Q: What are the two proteins, and how does the starting design sit?

A: The target is a flavodoxin-like domain-containing protein from Thermotogota, possibly just one domain of it, and the binder is a nanobody. Every structure and binding outcome here is a computed prediction, not a measurement.

Q: For reference, with residues numbered sequentially along each chain rather than by an antibody scheme, here is the target: MKTCILYAGKYGTTEHIAKMIQSKLGNDAVLINLTDQKKPDISAAERVVIGSGVYMGKARKEVRHFCKTRASELSSKRTALYLCCMENVEAEVEKYFQKAFPEAVLSKAIVHRRFPGALVRSQKEGWMTRAMFERMRQTNAERKEPVEQWVAAFVETITR

And the starting design: QVQLQESGGGLVQAGGSLRLSCAASGGTFIPDVMGWFRQAPGKEREFVAASIRIIDTTYYADSVRGRFTISRDNAKNTVYLEMNSLKPEDTAVYYCAALYFDGDEIDAPDDMDFWGQGTQVTVSS

A model of the two together, with the target as the first chain:
């Protein structure tokens, strides 16, 4: 089954998850970064995966625009959605999905899943003290979120 | 957008107490970080306290630890700063600030996303 994996942004968690999904789907999966290709040709794809990071409850602009303008085309395809965010409370994550994707896209998706965001140490000085940053990093690590297992389950769901 | 409105500032004698409030409005989602900064005349703005919702933790500058308490009411999208044992050195404009993390590229932020207009706290001798 031909698959397009659409996402926006470079060198971040969203791209990393997209590459993991592609690796598990194999040769029929193509990565498309909407930052580089704003109007991709998805006519040959039978399945479309759409991923984004979250800021203030919104998906990235490129993803929001694509979903809004291509909603009719997406309705004829098997769609799956993911968001990358540090928030892990299910009720709050569901609010993110409802805000990030048009209802027409979200309601027809086979599955939508949250994956963790990355928290990396900045080398820049700022208002955040070293102790705050280390506690945030430690808390995120202590969650022991099994990203590879979650990606595998997501891929299994969309390939049924 | 997100708007922050401080209240509760005023004039108080040394050793007294004040409670500052900051209500966030205009956004659908609770900020990931809400906190307080202050600026005394002729000085740079400095960190006072922060509540980081996503790890359920609070932080304080050394100068206020043990005297100030930050708290958060998520239902009201409001953060509070309870200031006790106030000193003349605490005299400043107190600014509420808020930050949202970017879930794709979370890093230690250099600055806050949104700022209030500030509320004056004056501690007399």
């Amino acid at each position: 089954m031909k698959t397009c994996i659409l996402y926006a942004g470079k060198y971040g968690t969203t791209e990393h998850i997209a590459k993991m999904i592609q690796s598990k789907l194999g040769n029929d999966a193509v990565l498309i970064n909407l930052t580089d290709q704003k109007k991709p040709d998805i006519s040959a794809a039978e399945r479309v995966v759409i991923g984004s990071g979250v800021y203030m409850g919104k998906a990235r602009k490129e993803v929001r625009h694509f979903c809004k303008t291509r909603a009719s085309e997406l309705s004829s395809k098997r769609t799956a959605l993911y968001l990358c965010c540090m928030e892990n409370v299910e009720a709050e994550v569901e609010k993110y999905f409802q805000k990030a994707f048009p209802e027409a896209v979200l309601s027809k998706a086979i599955v939508h899943r949250r994956f963790p965001g990355a928290l990396v140490r900045s080398q820049k000085e700022g208002w955040m003290t070293r102790a705050m940053f280390e506690r945030m990093r430690q808390t995120n690590a202590e969650r022991k979120e099994p990203v590879e297992q979650w990606v595998a389950a997501f891929v299994e769901t969309i390939t049924r | 957008q997100v708007q922050l409105q401080e209240s509760g500032g005023g004039l108080v004698q040394a050793g007294g107490s004040l409670r500052l409030s900051c209500a966030a409005s205009g956004g659908t989602f609770i900020p990931d970080v809400m906190g307080w900064f202050r600026q005394a005349p002729g000085k740079e703005r400095e960190f006072v306290a922060a509540s980081i919702r996503i790890i359920d933790t609070t932080y304080y500058a050394d100068s206020v630890r043990g005297r100030f308490t930050i708290s958060r009411d998520n239902a009201k999208n409001t953060v509070y700063l309870e200031m006790n044992s106030l000193k003349p050195e605490d005299t400043a404009v107190y600014y509420c600030a808020a930050l949202y993390f970017d879930g794709d590229e979370i890093d230690a932020p250099d600055d806050m996303d949104f700022w209030g207009q500030g509320t004056q706290v004056t501690v007399s001798s």

Which parts meet?

A: The binder's CDR3 loop makes much of the contact. Its Tyr100 rests on target Tyr55 and Met56, while its Asp104 hydrogen-bonds to target Thr13 and Thr14. CDR2 and the framework cover the target's helical stretch from Trp127 to Thr139, and binder Arg53 forms a salt bridge with target Glu87. In CDR1, Phe29 lies against target Gly57, Lys95, Tyr96 and Lys99.

Q: What happens with F29M, G103Y and D110F?

A: Predicted binding is weaker, so the starting design remains the current lead. Met29 trades target Lys95 and Lys99 for Met56. Tyr103 reaches target Cys85 and Met86, but the glycine's backbone hydrogen bond to target Val54 gives way to one with Ala118. Phe110 still touches target Lys124, without the aspartate's salt bridge. Any of the three could be responsible.

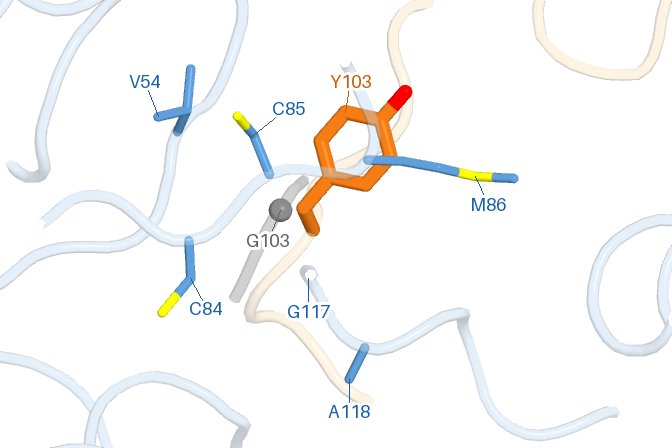
G103Y near target Val54, Cys85, Met86 and Ala118, with the old side chain gray, the new one orange and target residues blue. In every panel, a dashed line is a polar contact in that particular model; the discussion ignores those that don't recur across predictions.

Q: And I55V, T57S and A108S?

A: Predicted binding is far weaker, and no reliable arrangement of the complex emerges. In CDR2, Ile55 lay against target Arg135, Met136 and Thr139, and Thr57 grazed Arg135. In CDR3, Ala108 touched target Phe133. Each change makes a side chain smaller or more polar, so the combined loss of nonpolar packing may be the cause.

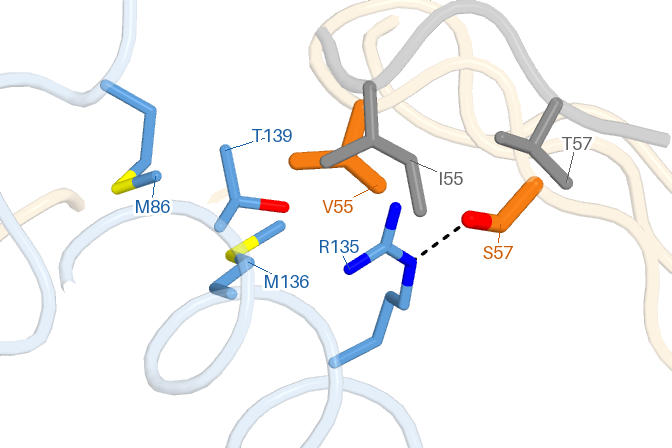
I55V and T57S beside target Arg135, Met136 and Thr139.

Q: How about F29S, Y59N and A108Y?

A: This design has stronger predicted binding and becomes the current lead. Ser29 gives up the phenylalanine's packing but hydrogen-bonds to the backbone of target Met56. Asn59 likewise replaces ring packing with hydrogen bonds to the backbone of target Ala131 and Met132. Tyr108 extends beyond target Phe133 to Met136 and Arg137, plausibly filling space that alanine left empty. The credit belongs to the set.

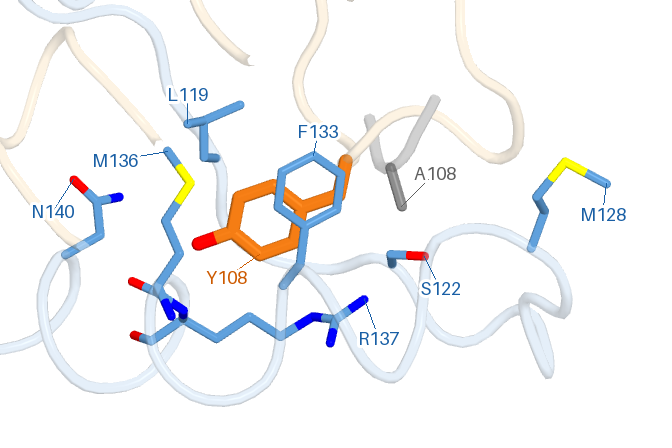
A108Y among target Leu119, Phe133, Met136 and Arg137.

Q: What do Y100V and Y108E do?

A: They weaken predicted binding sharply, leaving no dependable model of the complex. The binder loses the ring that covered target Tyr55 and Met56, along with the one against target Phe133 and Met136. Valine may be too short, and charged glutamate ill suited to nonpolar neighbours, but their effects cannot be separated.

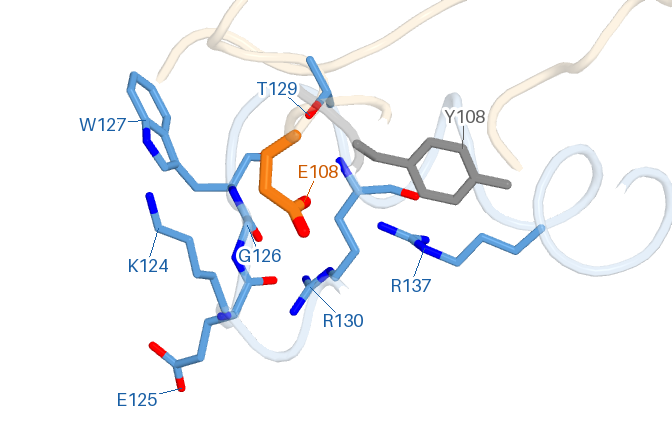
Y108E laid onto the earlier design's pose, near target Trp127, Thr129 and Arg130.

Q: What about S29V with D110K?

A: Predicted binding is stronger, and both changes join the current lead. Val29 exchanges serine's hydrogen bond for packing against target Met56 and Gly57. Position 110 only skims the target, with either aspartate or lysine. Elsewhere, binder Thr28 gains a hydrogen bond to target Lys99, and binder Asp107 a salt bridge to target Arg121, so part of the benefit may be indirect.

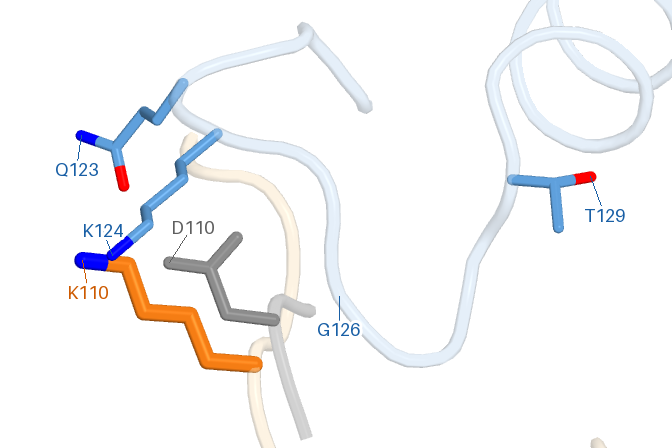
D110K near target Gln123, Lys124, Gly126 and Thr129.

Q: How does L99W fare?

A: Predicted binding weakens. Leu99 in CDR3 sat against target Trp127, whereas the tryptophan meets Phe133. Binder Asp104 loses a hydrogen bond to the backbone of target Thr13, and the Asp107 salt bridge breaks. The bulkier side chain may push the loop out of place.

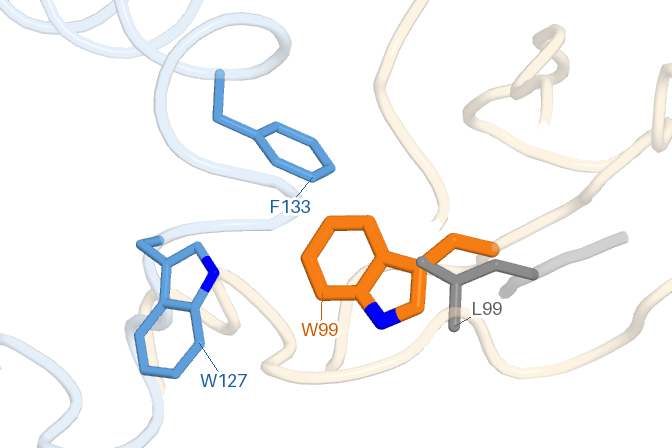
L99W with target Trp127 and Phe133.

Q: And F101L together with Y108N?

A: The pair gives weaker predicted binding. Binder Phe101 spanned target Met86 and Met136, but leucine keeps only Met86. Tyr108, which lies on target Met128 and Phe133 in the current lead, becomes an asparagine that merely brushes target Val120. The Asp107 salt bridge also goes. Both changes remove a ring, probably leaving this nonpolar surface less well covered.

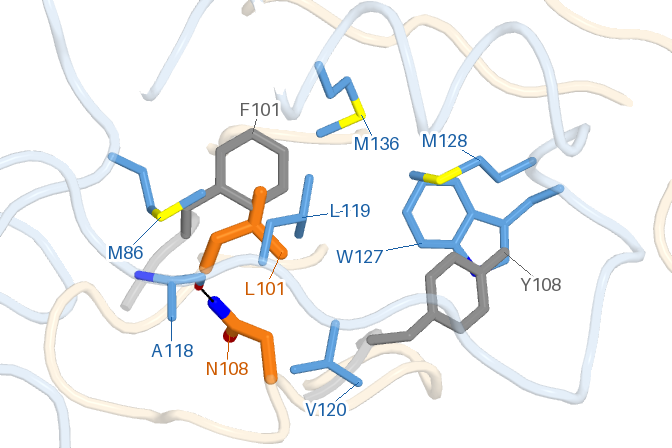
F101L and Y108N near target Met86, Val120, Met128 and Met136.

Q: What does F114L do?

A: It makes predicted binding weaker. Phe114, at the end of CDR3, leans on target Met56, while leucine makes no lasting contact. Binder Ile106 also leaves target Gly12, and the Asp107 salt bridge is lost. Leucine is nonpolar too, but seems to lack the ring's reach.

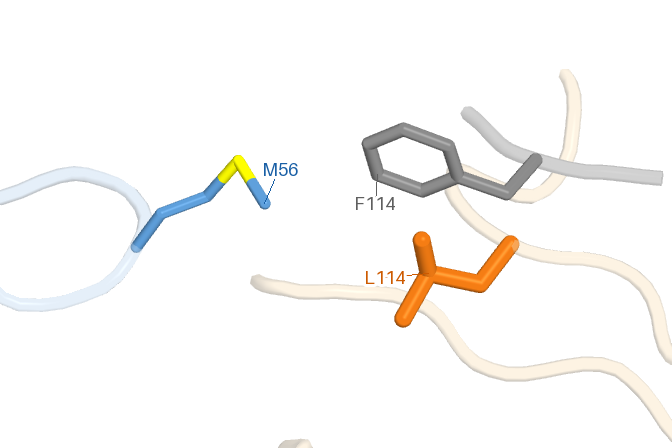
F114L beside target Met56.

Q: What comes of A50Y and Y100E?

A: Much weaker predicted binding, with no trustworthy placement of the binder. Ala50 in CDR2 lightly touched target Trp127 and Met132, where a tyrosine might not fit. Glu100 puts a charge in place of the ring on target Tyr55 and Met56. Either could be enough.

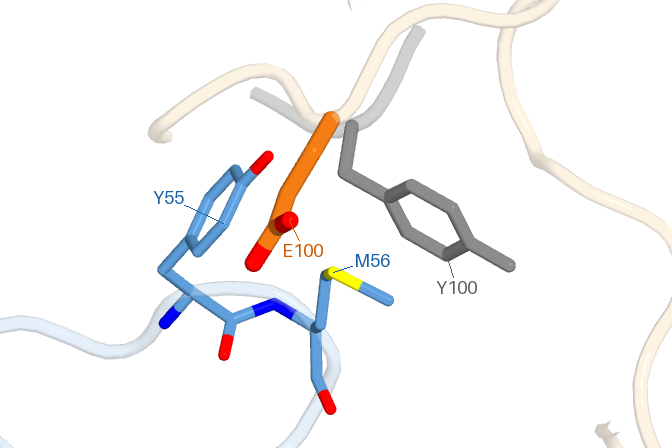
Y100E laid onto the earlier design's pose, with target Tyr55 and Met56.

Q: And F114M?

A: Predicted binding is weaker than the current lead's. Like leucine, methionine fails to stay on target Met56, and the binder's Thr28 hydrogen bond and Asp107 salt bridge disappear. Since a long, flexible side chain also falls short, the flat ring itself seems to matter.

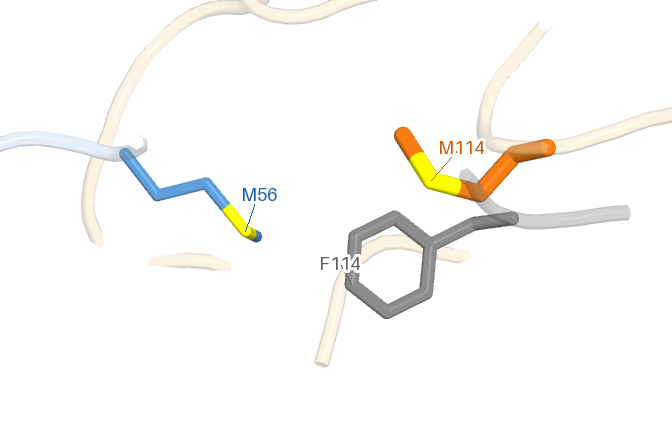
F114M beside target Met56.

Q: What about Y100N?

A: Predicted binding drops steeply, and the complex can no longer be modelled with confidence. Small, polar asparagine presumably cannot replace the broad face that tyrosine lays on target Tyr55 and Met56. This change stands alone, so losing Tyr100 could also account for the results with Y100V and Y100E.

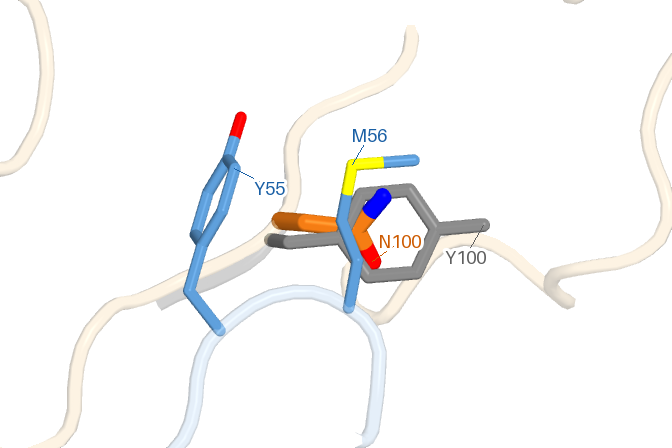
Y100N with target Tyr55 and Met56.

Q: How do R53L and Y108K fare?

A: Predicted binding is far weaker, and the binder shifts on the target. Leu53 cannot form arginine's salt bridge to target Glu87, and Lys108 gives up the packing on target Met128 and Phe133. Neither finds a stable new partner. Removing a charge pair and putting a charge at a nonpolar site may both contribute.

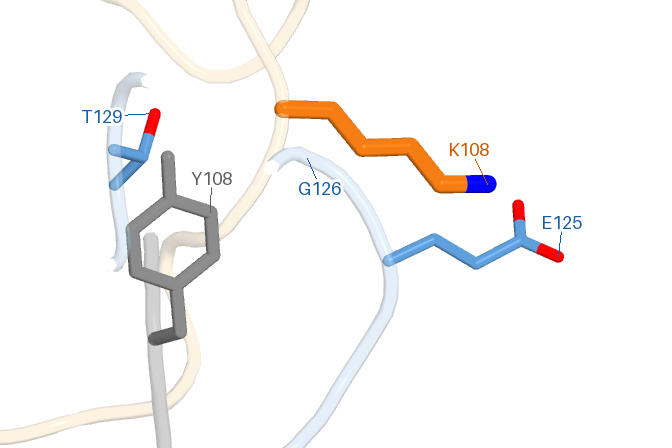
Y108K with the old binder laid onto the new pose, near target Glu125, Gly126 and Thr129.

Q: What happens with Y100K, Y108K and F114L?

A: Predicted binding weakens greatly, and the binder moves. Lys100 still lies on target Met56 and gains a backbone hydrogen bond to it, but loses target Tyr55. Lys108 only grazes target Lys124, and Leu114 has no consistent contact. New packing from binder Ile52, Ile55 and Leu99 apparently cannot make up for the missing rings.

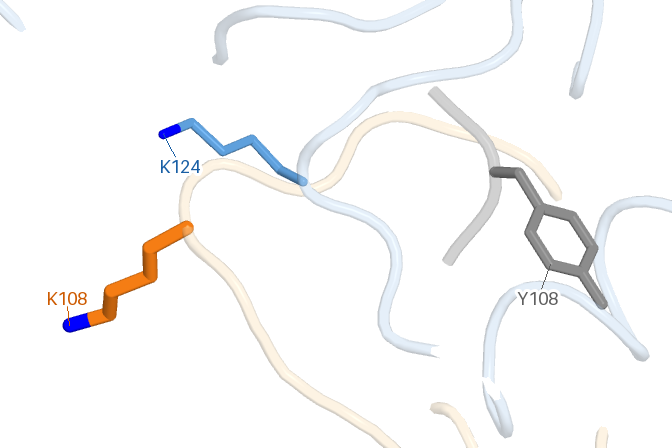
Y108K with the old binder laid onto the new pose, near target Lys124.

Q: And R53V, I54L and I55V?

A: These CDR2 changes leave predicted binding much weaker. Val53 loses the salt bridge to target Glu87, Leu54 loosens the contact with target Met86, and Val55 keeps target Thr139 but not Met136. Polar contacts from binder Asp104 and Asp107 are lost too, suggesting that CDR2 helps hold CDR3 in position.

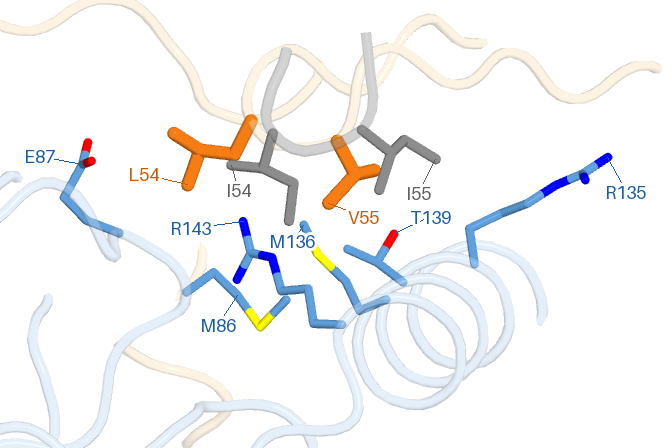
I54L and I55V near target Met86, Glu87, Met136 and Thr139.

Q: What does Y108F do?

A: It strengthens predicted binding, and this design becomes the current lead. Tyr108 touched target Met128 and Phe133. Phe108 nestles among target Leu119, Phe133, Met136 and Arg137 and forms a backbone hydrogen bond with target Arg121. Binder Phe101 also gains target Leu119, though Thr28 loses its hydrogen bond. Without the hydroxyl, the ring probably settles more easily into this largely nonpolar pocket.

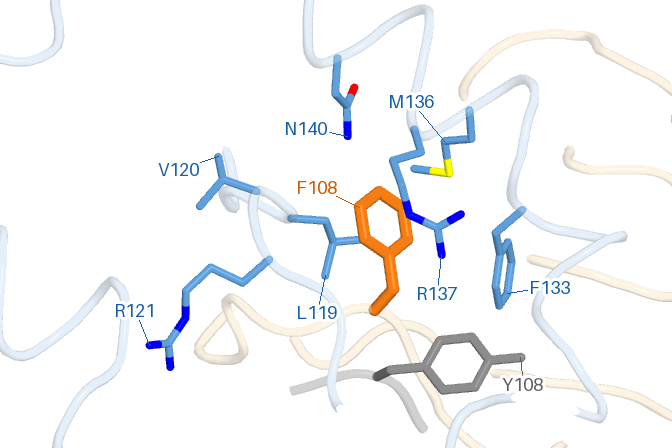
Y108F among target Leu119, Arg121, Phe133, Met136 and Arg137.

Q: Which design is best overall?

A: That one, which carries F29V, Y59N, A108F and D110K relative to the start. Its predicted binding is far stronger than the starting design's, and its interface is modelled with confidence.

Its sequence: QVQLQESGGGLVQAGGSLRLSCAASGGTVIPDVMGWFRQAPGKEREFVAASIRIIDTTNYADSVRGRFTISRDNAKNTVYLEMNSLKPEDTAVYYCAALYFDGDEIDFPKDMDFWGQGTQVTVSS

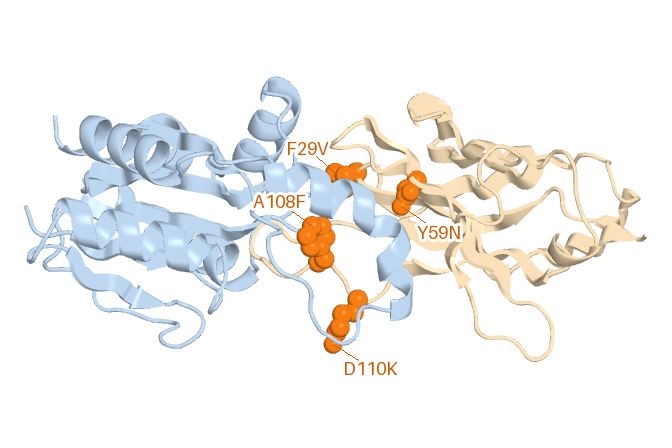
The whole final complex, with the target pale blue, the binder pale orange and side chains that differ from the start as orange spheres.

Q: What does this target want from a binder?

A: The predictions favor aromatic rings in CDR3. The clearest cases, each backed by single changes, are Tyr100 on target Tyr55 and Met56, Phe114 on Met56, and Phe108 in the pocket of target Leu119, Phe133 and Met136. Designs with several changes also support keeping binder Phe101, Arg53 opposite target Glu87, and Ile54 and Ile55 on target Met86 and Met136.

Polar contacts complete the predicted interface: binder Gly103 with target Val54, Asp104 with Thr13 and Thr14, Asp107 with Arg121, and Asn59 with the backbone of Ala131 and Met132. Binder positions 29 and 110 look more tolerant, with valine and lysine in the best design.

The predictions weigh against tryptophan in place of Leu99, leucine or methionine at 114, and small polar or charged side chains at 100 and 108.